Editing an antibody against a merR-type helix-turn-helix protein

A tyrosine on one of the target's helices sits where two antibody loops meet, offering a flat ring to pack against and a hydroxyl for hydrogen bonds. It belongs to an HTH merR-type domain-containing protein from Phycisphaerae, and the binder is an antibody Fv. All structures and binding effects here are computed predictions, not laboratory measurements.

The target sequence, possibly one domain of the protein: MLTDNVIPRLTTPGVIARRLGQPLHRVLYVLRTRSYISPVAKAGTLRLYDSDAVSAVEQELVAIDAGNNGRDQGRSGKGDKK

The starting antibody: VH: EVQLVESGGGLIQPGGSLRLSCVVSGFTFSSYDFSWIRQAPGKGLEWVSVIDIRGYTNYADSVKGRFTISRDSSQNTLYLQMNSLRAEDTAVYYCARYLFYDIAWGQGTLVTVSS VL: DIQMTQSPSPLSASVGDRVTITCQASQDIDIYVNWYQQKPGKAPKLLIHDASKLQAGVPSRFSGSGSGTDFTFTISSLQPEDIATYYCQQTFELPWTFGGGTKVEIK

A model of the two together, with the target as the first chain:
């Protein structure tokens, strides 16, 4: 099992957008405003991310799209439960 | 009509504490990220803090450990708790909402830190 | 932190003049620059996002261009109501940082 000893699998914001089926500007907004989503590498100004970041971006966009209907709550995902 | 109204500014001595409020109306509070931005008298704009819709926060280095941003959607209110105030914290403090390109600012509240 | 160096400051011009303000970022920030107008005693108003995209309701005499490190904001024909201080802001990474401002005055 190789865990961190080679070049980790890295993605660009453009690849994240394609994987999630999202416009790039929405992905970039999340990456630039959610400081807990950290790049794992940089190449010049290009920020590179791992699979944890892809999942985090997806969760943030779901929360944004849910609108939260006045609930400032610990529930992720909108309208799913309550 | 979108409104953001800051309050809680005033004159305070160095080392003191102050809590700013930003009460919003005309939009769904829980749908937006919020920031505080400040402007020292006669000077430019400086970003202070941000809080996202899930409650994650970030701060400018100049205020980390002294300022705390928070939000309360039940009261449609954003807060900035300011502790250990210094003269260089003197500024008009604006709240702003953000969602992608949708950005709106309040009119600001003045904080003066002076002996 | 990304520094934004804005020039000129101040700027004096006549009504009808073409006004050009520049910002230079300390690193490549792609297109991620906003431009704000601030009138005395008022909050900043967003005019342009992503270097060149006008906000709704902003008059077409305002424009922006640039990418990488060099950005330009232009008022094609200065009007009396355009007297204000203008700020660039990078939105590429936290902390968001602003240029020092350009106060536009009438000669």
């Amino acid at each position: 099992m190789l865990t961190d000893n080679v070049i980790p699998r890295l993605t660009t914001p453009g690849v994240i957008a394609r994987r999630l089926g999202q416009p790039l500007h929405r992905v970039l907004y999340v990456l630039r405003t959610r400081s807990y989503i950290s790049p794992v590498a940089k190449a010049g100004t290009l920020r590179l991310y791992d699979s944890d970041a892809v999942s985090a971006v997806e969760q943030e966009l779901v929360a944004i799209d849910a609108g939260n209907n006045g609930r400032d709550q610990g529930r992720s995902g909108k309208g799913d439960k309550k | 009509e979108v409104q953001l109204v800051e309050s809680g500014g005033g004159l305070i001595q160095p080392g003191g504490s102050l809590r700013l409020s930003c009460v919003v109306s005309g939009f769904t509070f829980s749908s937006y990220d919020f920031s505080w931005i400040r402007q020292a008298p006669g000077k430019g704009l400086e970003w202070v803090s941000v809080i996202d819709i899930r409650g994650y926060t970030n701060y400018a280095d100049s205020v980390k450990g002294r300022f705390t941003i928070s939000r309360d959607s039940s009261q449609n209110t954003l807060y900035l708790q300011m502790n250990s105030l210094r003269a260089e914290d003197t500024a008009v403090y604006y709240c702003a909402r953000y969602l992608f390109y949708d950005i709106a600012w309040g009119q600001g509240t003045l904080v003066t830190v002076s002996s | 932190d990304i520094q934004m160096t804005q020039s000129p400051s101040p700027l004096s011009a006549s009504v009808g003049d073409r006004v050009t303000i520049t910002c230079q970022a300390s690193q490549d920030i792609d297109i991620y620059v906003n431009w704000y107008q601030q009138k005395p005693g008022k909050a900043p108003k967003l005019l342009i996002h992503d270097a060149s995209k006008l906000q709704a309701g902003v008059p077409s005499r305002f424009s922006g261009s640039g990418s990488g490190t060099d950005f330009t904001f232009t008022i094609s024909s200065l009007q009396p109501e355009d007297i204000a201080t203008y700020y660039c802001q990078q939105t590429f990474e936290l902390p968001w940082t602003f240029g020092g401002g350009t106060k536009v005055e009438i000669k």

Heavy and light chain residues carry the prefixes H: and L:, and target residues carry none. Numbering is sequential along each chain. The tyrosine is Y29, and the site continues through a loop bearing R34, a strand bearing R47 and a helix bearing E60, A63, I64 and G67. Each variant is made from the working design, the best so far, and compared with it.

Can a variant with H:Y98D and H:F100D out-bind the starting antibody? No, it is predicted to fall short. Both edits are in CDR-H3. H:D98 keeps a backbone hydrogen bond to Y29 and also rests against it. The H:F100 ring lies against H25, R26, Y29 and I64, whereas aspartate only touches Y29 and hydrogen bonds to H25. L:Y32 also loses contact with L28. Losing the broad ring is a plausible cause, though this pair alone cannot separate the edits.

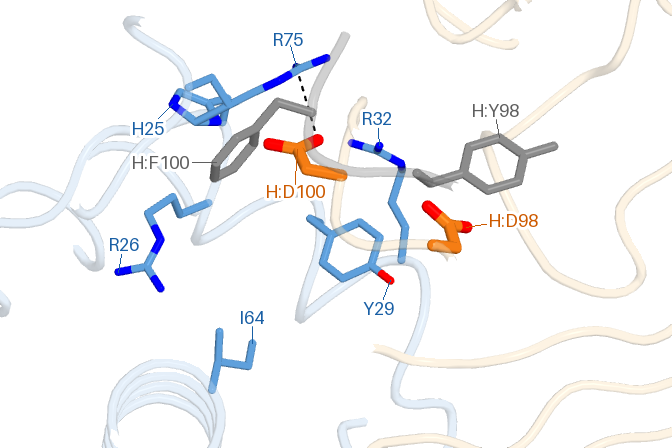
H:Y98D and H:F100D near H25, R26, Y29 and I64, with old side chains in gray, new ones in orange and target residues in blue. The close-ups each come from a single predicted structure, whose polar contacts are dashed; the discussion ignores those that don't recur across predictions.

Is the H:S31H variant going to bind the target worse? No, about equally, by prediction. This CDR-H1 serine hydrogen bonds to the backbone of G67. Histidine preserves the bond and adds some packing on G67, for no evident gain, so serine stays.

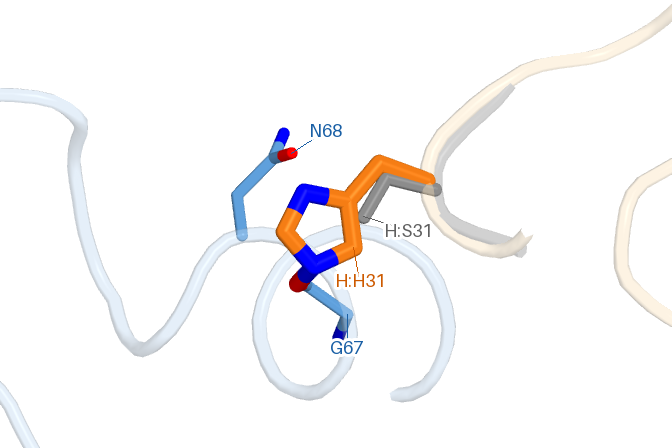
H:S31H beside the target's G67 and N68.

Good or bad for binding: H:D33Q? Very bad, the prediction says. The CDR-H1 aspartate forms a salt bridge with R34 and a hydrogen bond to Y29. With glutamine, which is longer and neutral, the antibody cannot be placed on the target with confidence. A short, negatively charged partner for R34 seems to matter here.

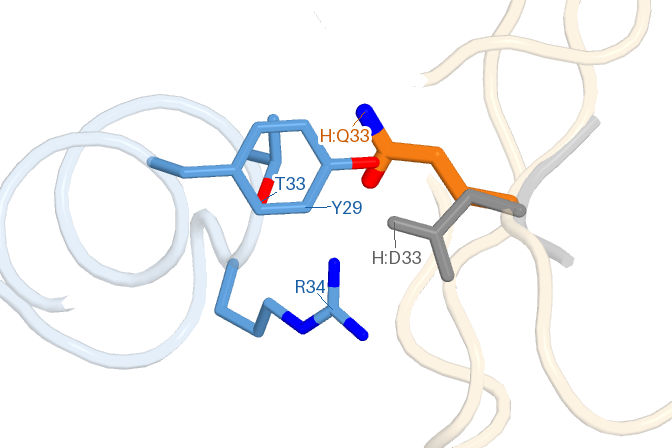
H:D33Q laid onto the earlier design's pose, with Y29, T33 and R34.

Can the H:N58P variant out-bind the working design? No, the prediction is a tie. Proline gives up this CDR-H2 asparagine's hydrogen bond to S35, while nearby H:Y56 settles against S35. Either the bond is worth little or the new packing makes up for it. The edit is not kept.

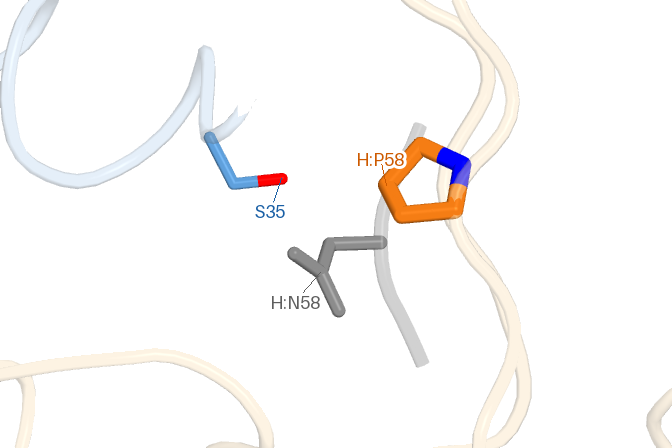
H:N58P next to the target's S35.

Is the L:D28S variant going to bind worse? No, it is expected to bind about equally. The CDR-L1 aspartate rests against T45, which the smaller serine only grazes. That contact appears to contribute little, and the working design is unchanged.

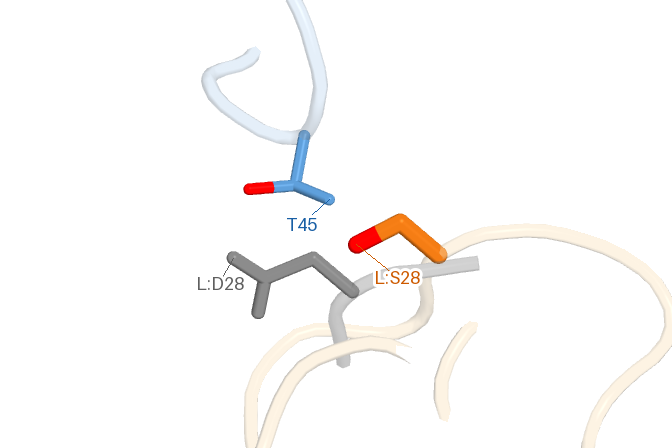
L:D28S next to the target's T45.

Good or bad for binding: H:Y98D alone? Good, as modelled, and it enters the working design. Tyrosine bonds to Y29 through its backbone, while aspartate uses its side chain, a natural acceptor for the Y29 hydroxyl. The antibody shifts: the H:F100 backbone now bonds to Y29, H:Y101 moves from H25 onto Y29, and H:R54 gains a hydrogen bond to Y36. The H:D33 bond to Y29 and the L:Y32 contact with L28 are lost.

The gain may come from gathering CDR-H3 around Y29. Since the earlier pair differs from this variant only by H:F100D, that edit accounts for the pair's poorer showing.

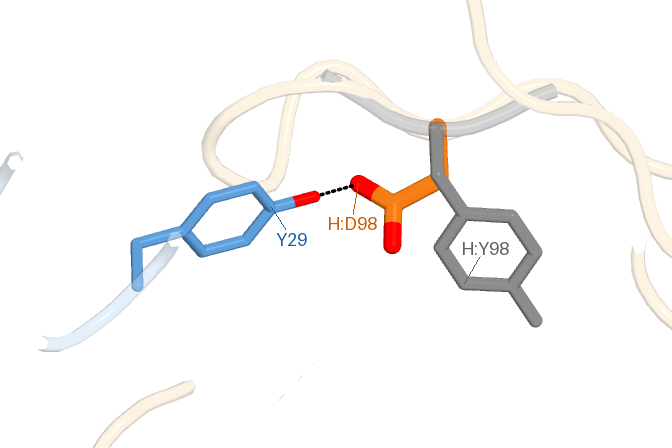
H:Y98D at Y29, with the old binder laid onto the new pose.

Can a variant with H:S31W and L:D28L out-bind the new working design? No, they tie in the computation. Tryptophan, like histidine, keeps the hydrogen bond to the G67 backbone and leans on that residue. Leucine only brushes T45, where aspartate makes fuller contact. Both positions look tolerant of a change in size, and neither edit is carried forward.

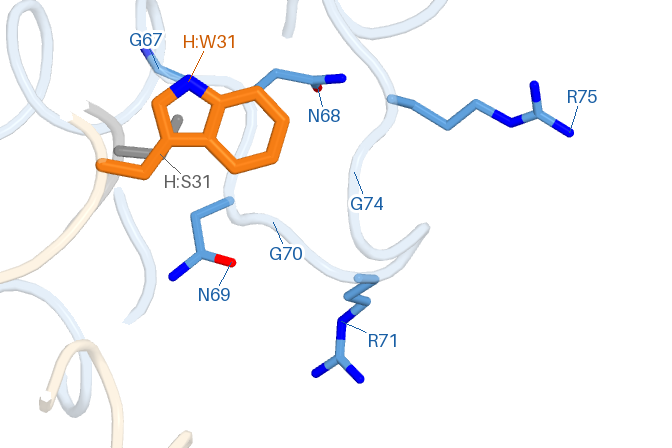
H:S31W with target residues including G67, N68 and R71.

Is the H:D102G variant going to bind worse? Yes, far worse, by prediction. Neither aspartate nor glycine holds a steady target contact from this CDR-H3 position, so direct contacts do not explain the loss. The pose does shift, and flexible glycine may unsettle the loop that faces Y29.

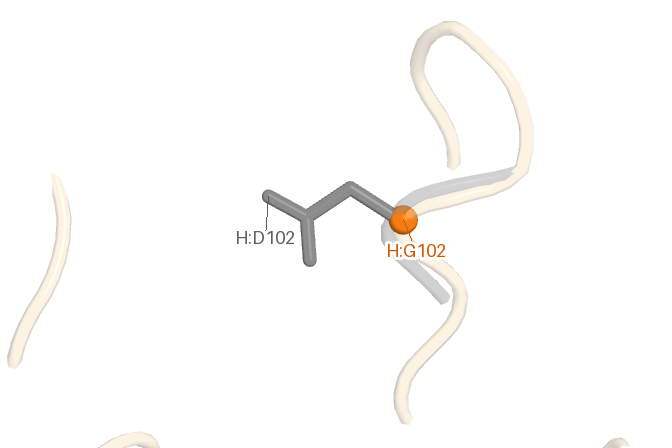
H:D102G with the old binder laid onto the new pose and no target residue close enough to draw.

Good or bad for binding: H:I53T? Bad, in the model. This CDR-H2 isoleucine lies on A63 and I64, a nonpolar patch of helix. Threonine trades that packing for a hydrogen bond to R34, and H:R54 loses its bond to Y36. The new polar contact apparently cannot repay those losses.

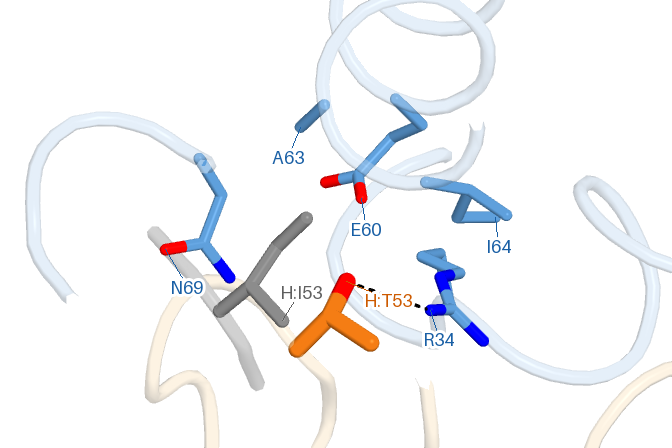
H:I53T among R34, E60, A63 and I64.

Can the H:L99E variant out-bind the working design? No, it is predicted to fall far short. The CDR-H3 leucine sits against I64, and the glutamate variant has no reliable modelled placement. A likely reason is the cost of pulling a charged group out of water to face a hydrocarbon side chain.

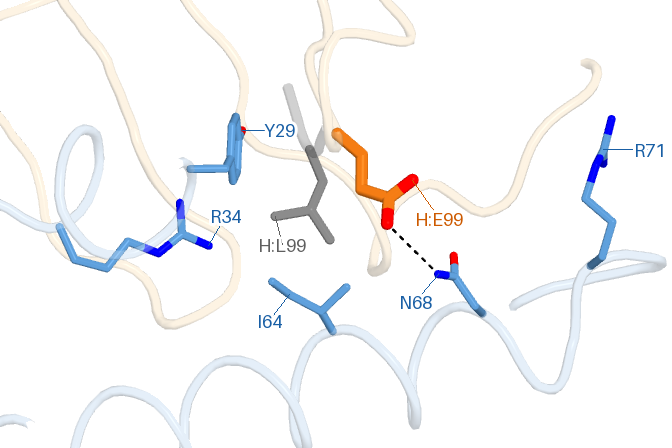
H:L99E with Y29, R34 and I64 among the surrounding target residues.

Is the H:D102N variant going to bind worse? No, its computed binding is about the same. Asparagine, like aspartate, makes no lasting target contact here. Set beside glycine, it suggests that this position supports loop shape and does not need a charge. Elsewhere H:D52 loses its salt bridge to R34 without obvious cost. The working design keeps H:D102.

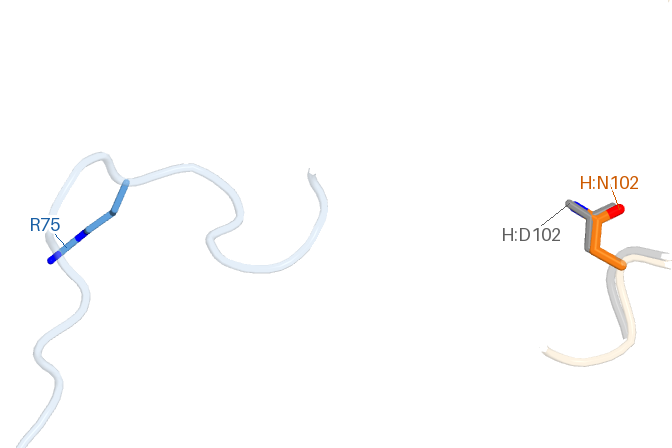
H:D102N with the target's R75.

Good or bad for binding: H:D33N together with H:F100L? Bad, and by a wide predicted margin. In the working design H:D33 pairs with R34, while H:F100 covers R26, Y29 and I64 and bonds to Y29 through its backbone. The variant yields no trustworthy pose. Losing the charge, the ring or both could be responsible, in line with earlier edits at these positions.

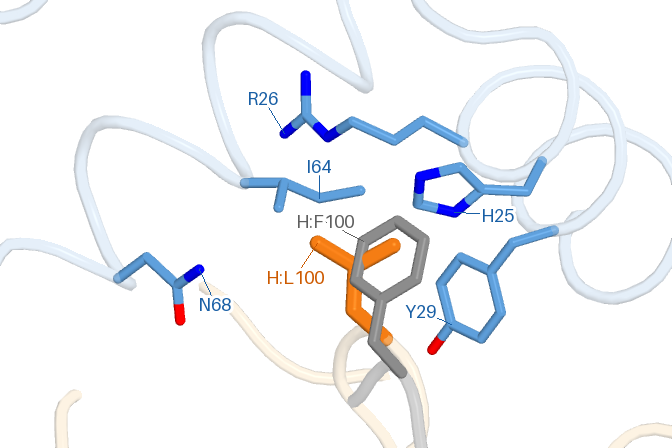
H:F100L near H25, R26, Y29 and I64.

Can the H:S31I variant out-bind the working design? No, it is expected to fall short. Isoleucine touches G67 and R71 but loses the hydrogen bond to the G67 backbone. The pose shifts, and H:N58 comes to rest on S35. Serine, histidine and tryptophan all have a side-chain hydrogen bond donor and isoleucine has none, so the bond seems to matter more than size.

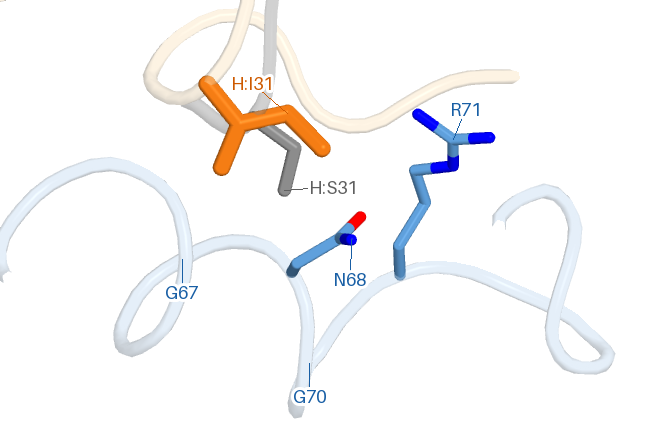
H:S31I beside G67, N68, G70 and R71.

Is the H:L99N variant going to bind worse? Yes, much worse, as computed. The leucine that meets I64 is again replaced, and again the antibody's placement becomes uncertain. Asparagine is neutral, so charge alone cannot explain both results. The shared problem is probably a polar group where I64 favors a nonpolar partner.

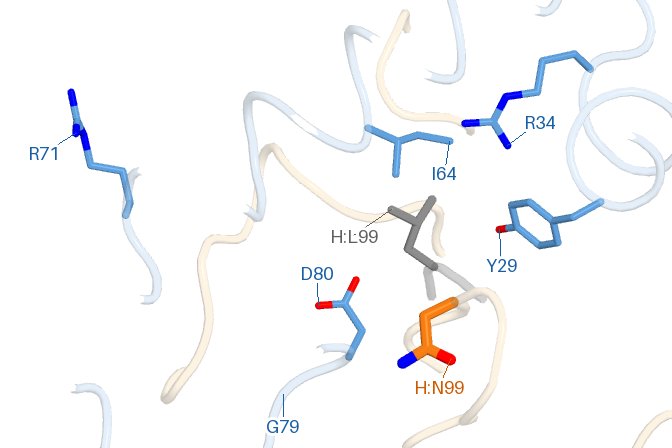
H:L99N with target residues including Y29, R34 and I64.

Good or bad for binding: H:Y32R with H:D52S? Neither, according to the prediction. In CDR-H1, H:Y32 has no steady target contact, and arginine only skims R71 and the target's D72. In CDR-H2, H:D52 touches R34 and forms a salt bridge with it, but also lies near the negative E60. Serine hardly reaches R34, the pose shifts, and H:R54 gains packing on Q59. Relief from repulsion may offset the lost bridge, or the two edits may offset each other. Neither is kept.

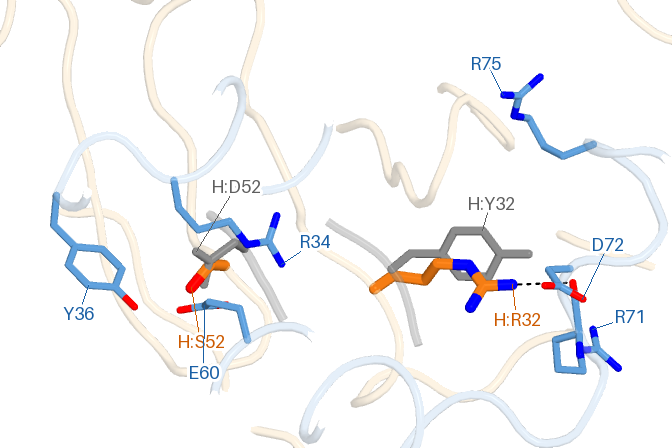
H:Y32R and H:D52S with the target's R34, E60, R71 and D72.

Can a variant with H:D52A and L:T91S out-bind the working design? Yes, it is predicted to, and both edits are kept. Alanine gives up the salt bridge and most of the contact with R34, but removes the negative charge near E60. In CDR-L3, serine retains threonine's backbone hydrogen bond to R32. As the pose shifts, H:Y56 packs against R34 and hydrogen bonds to S35, while H:R54 settles on Q59. A small neutral residue may let CDR-H2 seat better, but neither edit is tested alone, so the credit belongs to the pair.

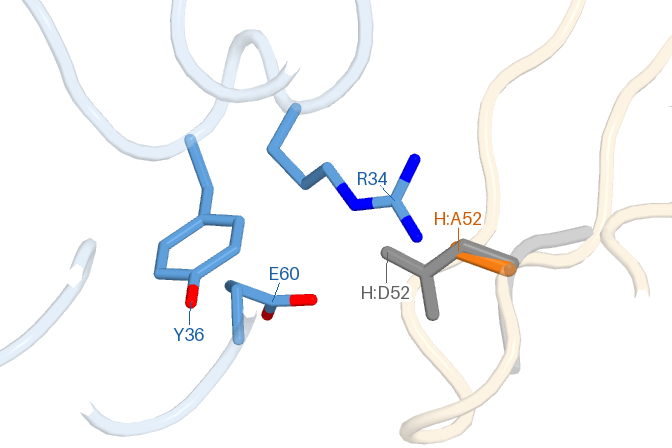
H:D52A near R34, Y36 and E60, with the old binder laid onto the new pose.

The best design overall carries H:D52A, H:Y98D and L:T91S. It is predicted to bind far better than the starting antibody, and its interface is modelled with confidence.

Its sequence: VH: EVQLVESGGGLIQPGGSLRLSCVVSGFTFSSYDFSWIRQAPGKGLEWVSVIAIRGYTNYADSVKGRFTISRDSSQNTLYLQMNSLRAEDTAVYYCARDLFYDIAWGQGTLVTVSS VL: DIQMTQSPSPLSASVGDRVTITCQASQDIDIYVNWYQQKPGKAPKLLIHDASKLQAGVPSRFSGSGSGTDFTFTISSLQPEDIATYYCQQSFELPWTFGGGTKVEIK

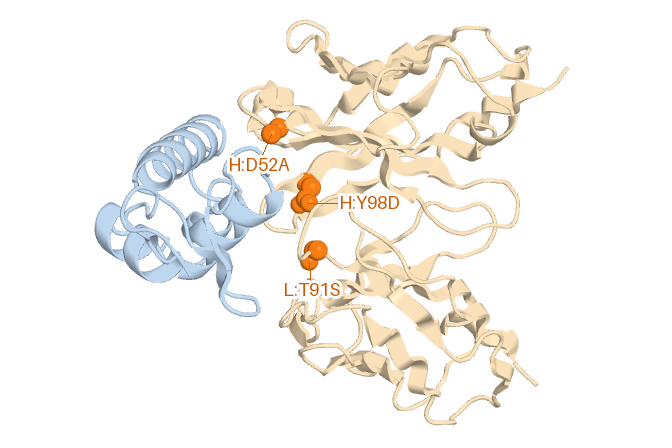
The final complex, with the target in pale blue, the binder in pale orange and side chains that differ from the start as orange spheres.

Against this target, the predictions favor a CDR-H3 gathered around Y29, with aspartate at H:98 to accept a hydrogen bond and a phenylalanine ring at H:100 to span R26, Y29 and I64. They favor nonpolar side chains at H:53 and H:99 against the I64 patch, aspartate at H:33 facing R34, and a hydrogen bond donor at H:31 for the G67 backbone. A second acid beside R34 appears unnecessary, since alanine at H:52, paired with serine at L:91, does better. H:R54 and L:E93 add salt bridges to E60 and R47, and H:Y56 and L:F92 add aromatic packing, though no variant tests them.

The predictions disfavor polar replacements against I64, glycine at H:102, removing the charge at H:33 and removing the ring at H:100. L:28 and H:58 tolerate the edits tried, with no predicted gain in binding.